User: The target is a type II toxin-antitoxin system RelE/ParE family toxin from Flavobacteriaceae.

Target sequence: MSNYRISIEEDAKFDIAEGYDWYSKISEKVSDSFLVQIKKTIEYLEQDPFLFQLIYKNYRQVPVKKFPFVIIYKVETQSVKIYRVFPTKMDPSSKFKILRN

Starting nanobody, numbered sequentially along its chain: EVQLVESGGGVVQPGRSLRLSCAASGFTSPFDPSHWVRQAPGKGLEWIGNILFIGKTNYNPSLKSLVTISRDDSTNTLYLQMNSLRAEDTAIYYCARSDSPLGGNYNPENFDYWGKGTLVTVSS

Co-folded model of the target and the binder:
Amino acid sequence: MSNYRISIEEDAKFDIAEGYDWYSKISEKVSDSFLVQIKKTIEYLEQDPFLFQLIYKNYRQVPVKKFPFVIIYKVETQSVKIYRVFPTKMDPSSKFKILRN
Amino acid sequence: EVQLVESGGGVVQPGRSLRLSCAASGFTSPFDPSHWVRQAPGKGLEWIGNILFIGKTNYNPSLKSLVTISRDDSTNTLYLQMNSLRAEDTAIYYCARSDSPLGGNYNPENFDYWGKGTLVTVSS
Repeated sequence: MSNYRISIEEDAKFDIAEGYDWYSKISEKVSDSFLVQIKKTIEYLEQDPFLFQLIYKNYRQVPVKKFPFVIIYKVETQSVKIYRVFPTKMDPSSKFKILRN
Repeated sequence: EVQLVESGGGVVQPGRSLRLSCAASGFTSPFDPSHWVRQAPGKGLEWIGNILFIGKTNYNPSLKSLVTISRDDSTNTLYLQMNSLRAEDTAIYYCARSDSPLGGNYNPENFDYWGKGTLVTVSS
């Protein structure tokens, strides 16, 4: 046990929902796989949230396996907070502008 | 441990509406979908629908026009709104949670946590 508590911010839930809706136009199997990979990626952070590099202030990013997305998070005292889920191709300056606000 | 407690059941006249609540307490995974399931007298379990952690809802096609699932994350409460109730809607109504985030998996035999149920009787 001894894992970090996961907290998913509303903006991150919105980002995930948009990705889910996009993939559902391809098939339910693909959109379901997206949710499974999101869950698996975040659960890995419960065990080891510091393996991924800092990208801006105290934000870190982790790639979602099999999908072209990154999860943006911070590590708090006993929790990992998931702030956003961005497409991998998103320009870094655009990511920093969104995270700044 | 997760505890789920349904409420709002009772006797209601045909054609009326009813809203059921399910209060959740204890540790819950942020990824687990919440489900409503019912069991009419002498029948098997019938999945009504769910709501995914991202807020998307899925419904049993045979019940889609009669029910609405919603939740209030601030109070950790799940709701089932039922309209135009009929005698065949008489059942014990359960809330449940599963450990899979999938929207299409609605086999109640795979659900991990169950409430005790609340009885709805539709009778004149």

All structures and effects on binding here are computed predictions, not measurements.

What does the nanobody substitution L52Q do?

Model: L52Q is predicted to diminish binding. Leu52 in CDR2 only grazes the target's Tyr20 and Leu35, yet with glutamine the nanobody cannot be placed reliably. Such light contacts do not explain the loss. The starting design remains the parent.

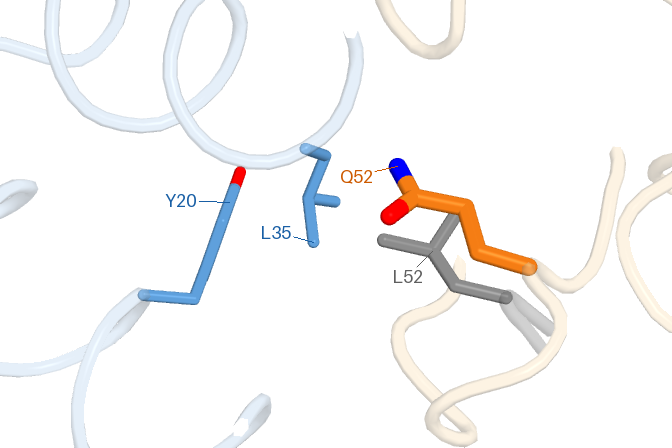
L52Q beside target Tyr20 and Leu35, with the old side chain gray, the new one orange and target residues blue. Each close-up shows one of several predicted models, with close polar atoms joined by dashes; the text goes by what most predictions agree on, which may be fewer bonds.

User: What about D99K, in CDR3?

Model: The D99K design is predicted to bind more tightly and becomes the parent. Either residue hydrogen-bonds to target Lys39 through the backbone, so the contacts leave the gain unexplained.

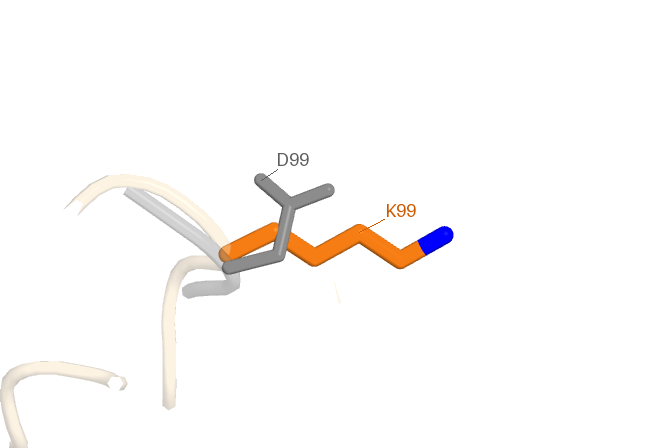
D99K, with no target residue near enough to show.

User: And F27S, F53L and K56M together?

Model: They are predicted to diminish binding sharply, leaving no dependable pose. In the parent, Phe27 has no steady contact, Phe53 rests against target Ile16 and Leu35, and Lys56 lies on target Tyr20 and pairs with Asp21. Losing the Phe53 ring or that salt bridge could be responsible.

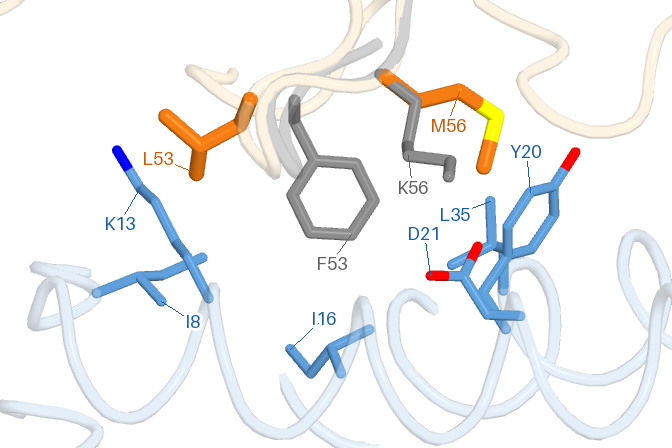
K56M and F53L overlaid on the parent's pose, near target Ile16, Tyr20, Asp21 and Leu35.

User: How does P30S with P101W fare?

Model: This design is predicted to bind far more weakly, and its placement is uncertain. The parent's Pro30 in CDR1 meets target Ile8, while Pro101 in CDR3 sits against target Leu35, Val36 and Lys39. Serine may offer too little nonpolar surface, or tryptophan too much bulk.

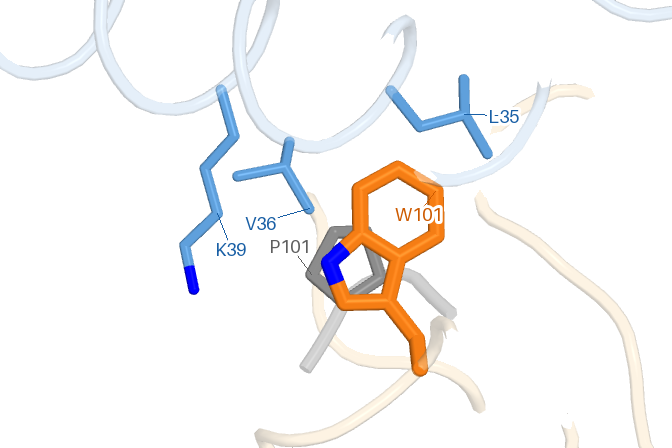
P101W superimposed on the parent's pose beside target Leu35, Val36 and Lys39.

User: What happens with K56R and G104S?

Model: They are predicted to boost binding greatly, and both carry forward. Arg56 keeps lysine's contacts with target Tyr20 and Asp21. Where Gly104 only brushes target Asp32, Ser104 hydrogen-bonds to it and touches Glu28.

The nanobody also gains hydrogen bonds from its Gly103 backbone to target Asp32 and from its Tyr106 to target Glu28. Its Leu52 settles on target Tyr20, though Ile54 leaves target Leu35. Better anchoring of CDR3 on the acidic residues may help, but neither substitution is tested alone.

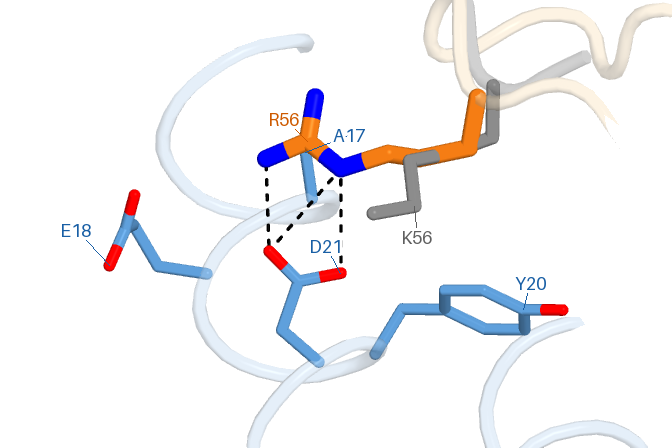
K56R with target Ala17, Glu18, Tyr20 and Asp21.

User: What about P33T, L52Q and Y106R?

Model: This design is predicted to bind more tightly and is the new parent. Nanobody position 33 has no steady contact either way, Gln52 only skims target Tyr20 and Leu35, and Arg106 gives up the hydrogen bond to target Glu28. The nanobody also loses the backbone bonds at Lys99 and Gly103, and Pro101 leaves target Val36.

However, its Ile54 and Leu102 both gain contact with target Leu35, which may outweigh those losses. L52Q is unfavorable alone in the starting design, so it may simply be tolerated here.

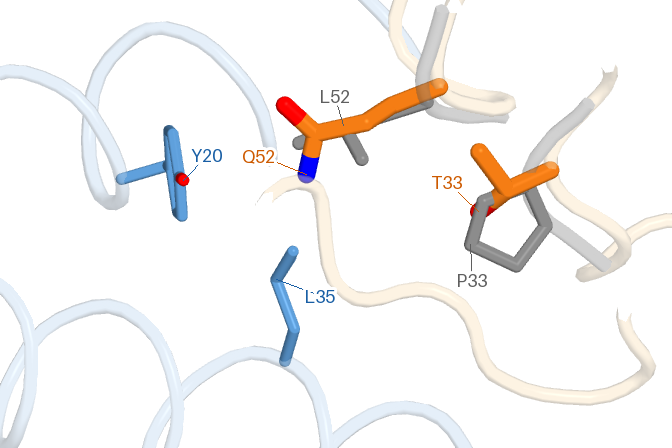
L52Q and P33T, shown with target Tyr20 and Leu35.

User: And P30L with S104L?

Model: The pair is predicted to diminish binding severely, with no reliable pose. The parent's Pro30 fits against target Ile6 and Ile8, and its Ser104 hydrogen-bonds to target Asp32. Leucine supplies neither proline's rigidity nor serine's hydroxyl, and either loss could matter.

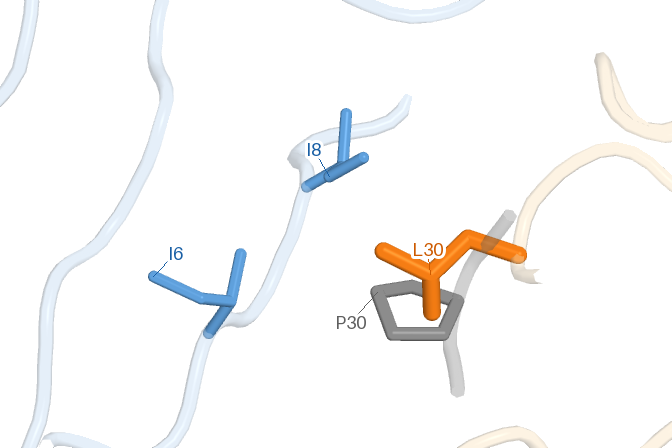
P30L next to target Ile6 and Ile8.

User: What do F31Q, F53E and L102R do?

Model: The design is predicted to bind much more weakly and cannot be positioned with confidence. In the parent, Phe31 contacts target Ile8, Lys39 and Ile42; Phe53 contacts target Ile8, Ile16 and Leu35; and Leu102 contacts target Asp32, Leu35 and Val36. Polar and charged replacements probably suit this largely hydrophobic surface poorly.

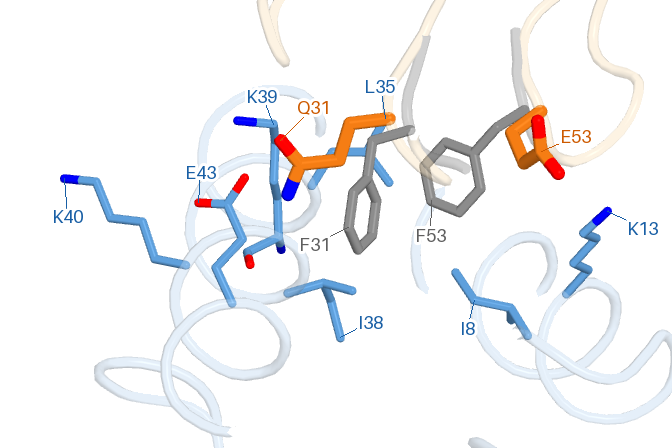
F31Q and F53E overlaid on the parent's pose, near target Ile8, Leu35 and Lys39.

User: How about L102F and S104K?

Model: These are predicted to diminish binding greatly. Phe102 keeps target Asp32 and Val36 but loses Leu35. Lys104 trades the hydrogen bond to target Asp32 for a salt bridge with Glu28, and the nanobody's Arg56 slips off target Tyr20. The new charge pair apparently cannot compensate.

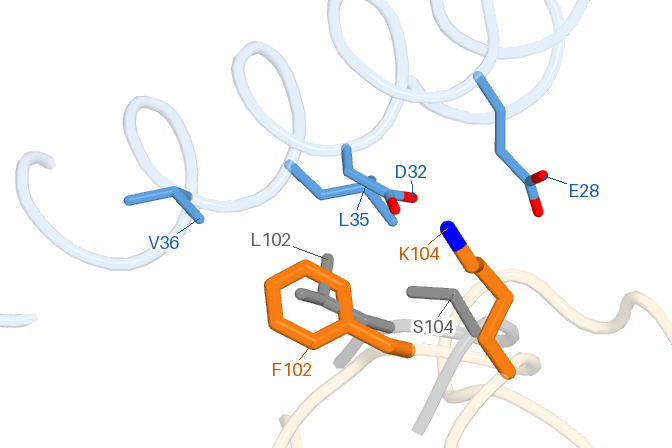
L102F and S104K with target Glu28, Asp32, Leu35 and Val36.

User: What does I54Y do alone?

Model: I54Y is predicted to diminish binding. Both side chains touch target Ile16, Ala17 and Leu35, but tyrosine reaches Lys13 instead of Tyr20. The nanobody's Pro101 also loses target Leu35. The larger ring seems to fit less well than compact isoleucine.

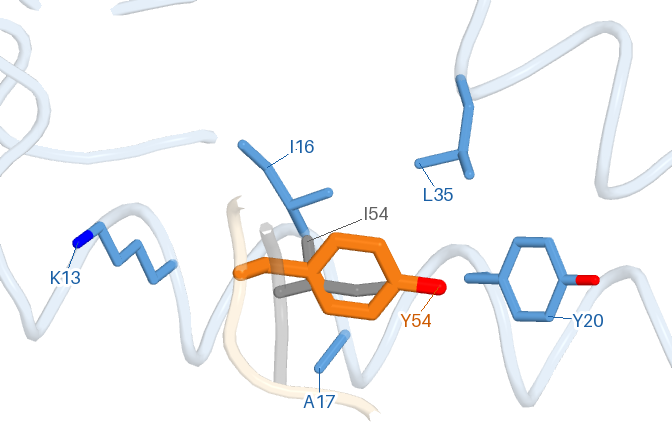
I54Y among target Lys13, Ile16, Ala17, Tyr20 and Leu35.

User: And F31L, Q52L and P101V?

Model: This design is predicted to bind more weakly. Leu31 keeps phenylalanine's partners, Leu52 regains target Tyr20, and the nanobody's Lys99 recovers its backbone bond to target Lys39. Val101, however, loses proline's hold on target Leu35 and Lys39, a plausible but unproven cause.

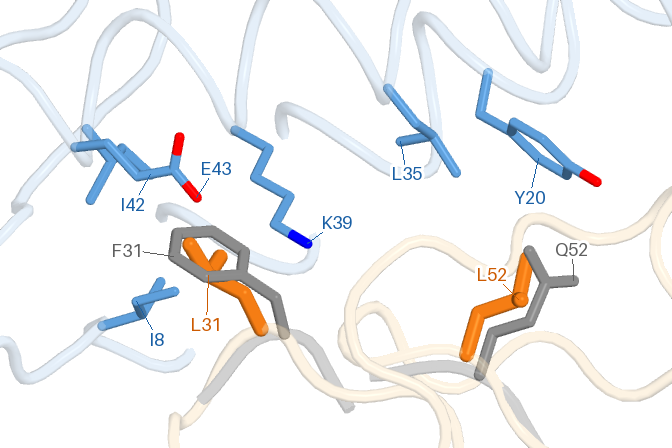
F31L and Q52L with target Ile8, Tyr20, Leu35, Lys39 and Ile42.

User: What comes of R56Y with P101G?

Model: Together they are predicted to diminish binding sharply. Tyr56 lies against target Ala17, Tyr20 and Asp21, replacing the salt bridge with a hydrogen bond. Gly101 loses target Lys39 and scarcely reaches Leu35, while the nanobody's Phe53 and Leu102 lose target Ile16 and Leu35, respectively. A new hydrogen bond from Gln52 to target Tyr20 and a salt bridge from Arg106 to target Glu28 appear insufficient.

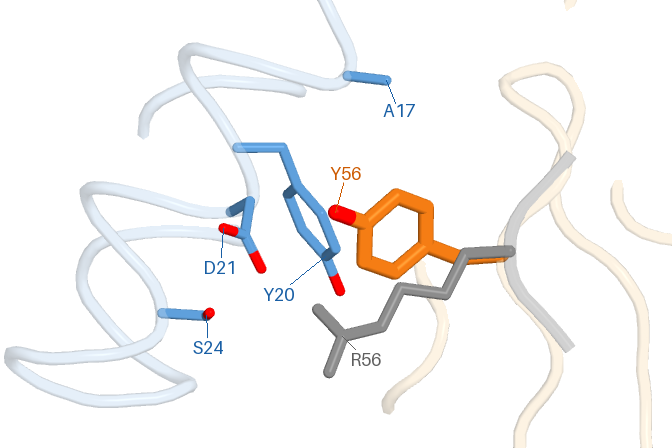
R56Y near target Ala17, Tyr20, Asp21 and Ser24.

User: What about L102F with R106Y?

Model: The design is predicted to bind far more weakly. Neither residue at nanobody position 106 makes a lasting contact, while Phe102 again loses target Leu35. The repetition suggests that branched leucine fits here better than a flat ring.

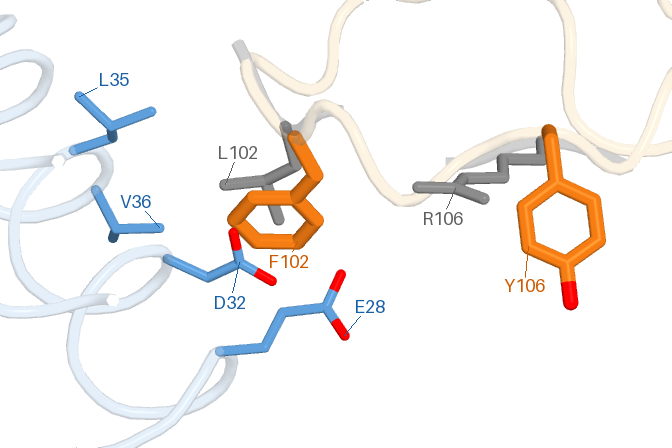
L102F and R106Y with target Glu28, Asp32, Leu35 and Val36.

User: And P30Y, F53Y and R56D?

Model: They are predicted to diminish binding greatly, leaving the pose uncertain. Asp56 would put a negative charge near target Asp21, arginine's former partner. The tyrosines would add bulk and hydroxyls where the parent meets target Ile6, Ile8, Ile16 and Leu35. Any of these could contribute.

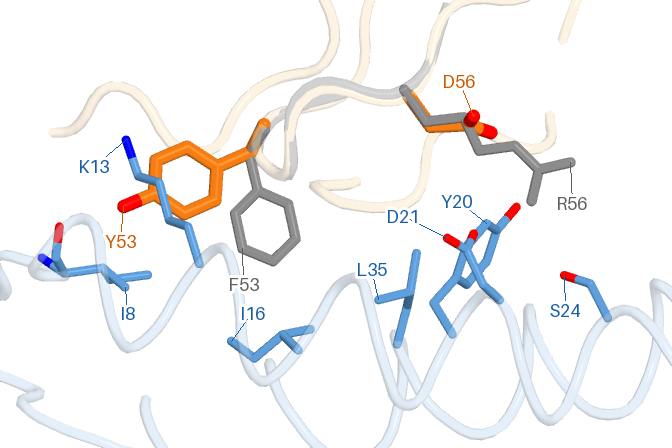
F53Y and R56D superimposed on the parent's pose, near target Ile8, Ile16, Tyr20, Asp21 and Leu35.

User: What does R56N do by itself?

Model: With R56N, the nanobody is predicted to bind much more weakly and has no dependable placement. Asparagine is short and neutral, so arginine's reach along target Tyr20 and its salt bridge with Asp21 are probably important.

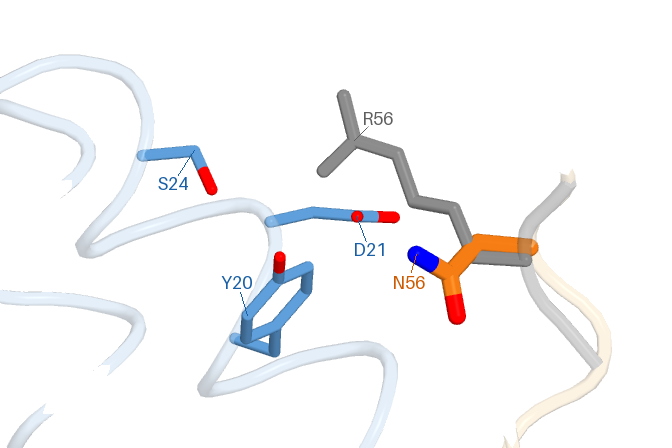
R56N overlaid on the parent's pose beside target Tyr20, Asp21 and Ser24.

User: And R56T?

Model: R56T is also predicted to diminish binding severely, again without a reliable pose. Threonine cannot form the salt bridge to target Asp21 either, supporting the same reading.

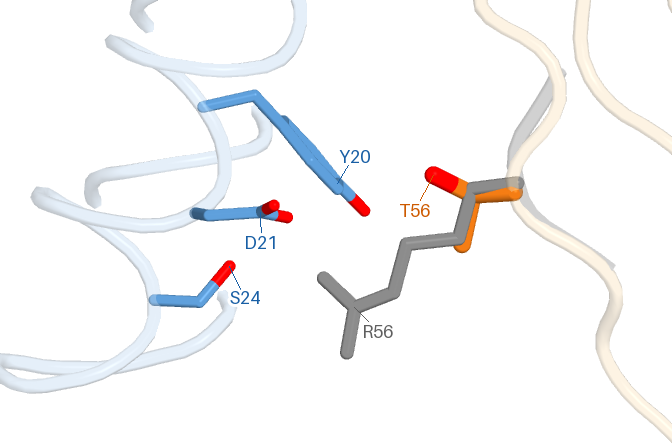
R56T placed on the parent's pose near target Tyr20, Asp21 and Ser24.

User: What happens with P30F, I54L and P101I?

Model: The three are predicted to diminish binding sharply, and no trustworthy pose emerges. In the parent, Pro30 meets target Ile6 and Ile8; Ile54 meets target Ile16, Ala17, Tyr20 and Leu35; and Pro101 meets target Leu35 and Lys39. All the replacements are nonpolar, so side-chain shape or proline's restraint on the loops probably matters too.

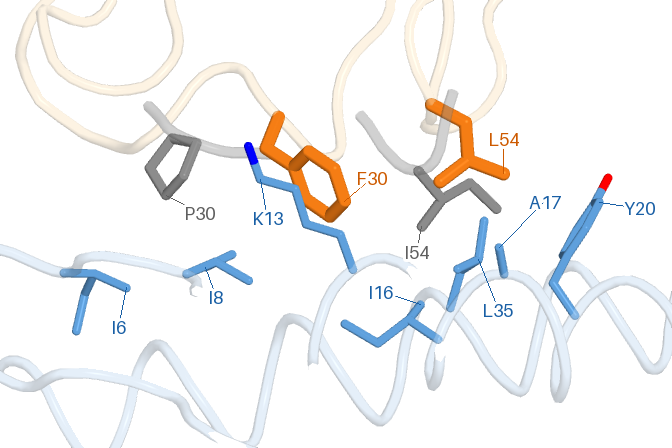
I54L and P30F with target Ile6, Ile8, Ile16, Ala17, Tyr20 and Leu35.

User: How do R56N, L102D and R106Y fare together?

Model: This design is predicted to bind far more weakly. Asn56 touches target Tyr20 but lacks the salt bridge, and position 106 still has no steady partner. Asp102 loses target Leu35 and Val36 and sits against Asp32, where repulsion is likely. The nanobody's Pro30 and Phe53 also lose target Ile6 and Ile8, respectively.

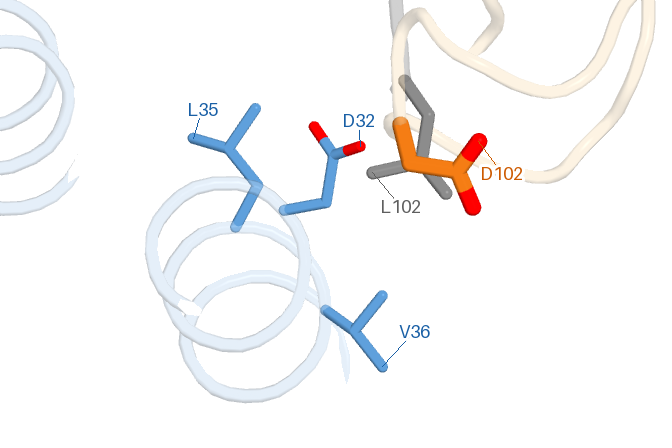
L102D beside target Asp32, Leu35 and Val36.

User: What about F31I and P101L?

Model: They are predicted to diminish binding greatly. Ile31 loses target Ile8, while Leu101 keeps proline's partners. CDR1 gains contacts with target Ile6 and Lys39, but in CDR3, Leu102 loses target Leu35 and Val36, and Ser104 loses its bond to target Asp32. The loops may shift at CDR3's expense.

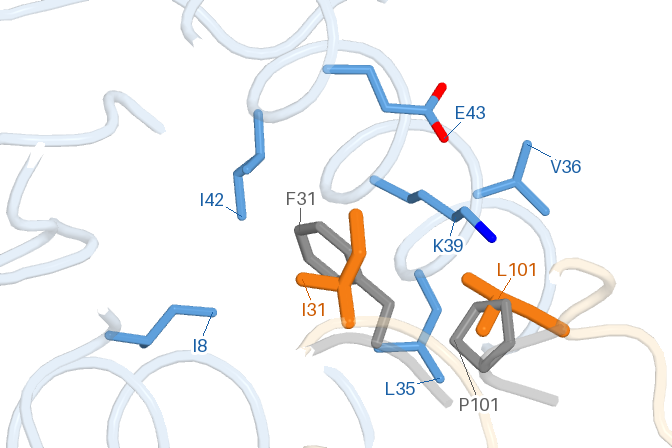
F31I and P101L with target Ile8, Leu35, Val36, Lys39 and Ile42.

User: Which design is best overall?

Model: The one carrying P33T, L52Q, K56R, D99K, G104S and Y106R. It is predicted to bind far more tightly than the starting nanobody, and its interface is modelled with confidence.

Final sequence: EVQLVESGGGVVQPGRSLRLSCAASGFTSPFDTSHWVRQAPGKGLEWIGNIQFIGRTNYNPSLKSLVTISRDDSTNTLYLQMNSLRAEDTAIYYCARSKSPLGSNRNPENFDYWGKGTLVTVSS

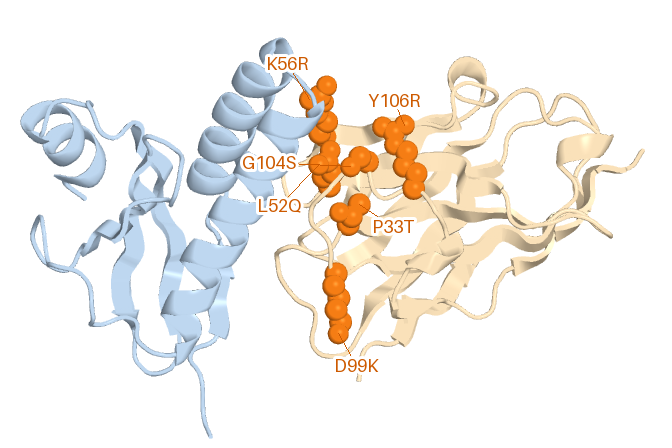
The final complex, with the target pale blue, the nanobody pale orange and the side chains that differ from the start as orange spheres.

User: What does this target want from a binder?

Model: The predictions favor closely fitting nonpolar side chains around target Ile8, Ile16 and Leu35. In the nanobody, that means rigid prolines at 30 and 101, phenylalanine rings at 31 and 53, and branched Ile54 and Leu102. They also favor two polar anchors: a long, positive Arg56 that lies along target Tyr20 and pairs with Asp21, and a small Ser104 that hydrogen-bonds to target Asp32. Lysine is preferred to aspartate at nanobody position 99, though the contacts do not show why.

The predictions argue against neutral or acidic residues at 56, aromatic rings at 54 or 102, polar or charged groups on the hydrophobic patch, and replacing either interface proline. The evidence is most direct at 54, 56 and 99, where single substitutions isolate the effect; the other preferences are inferred from combined changes.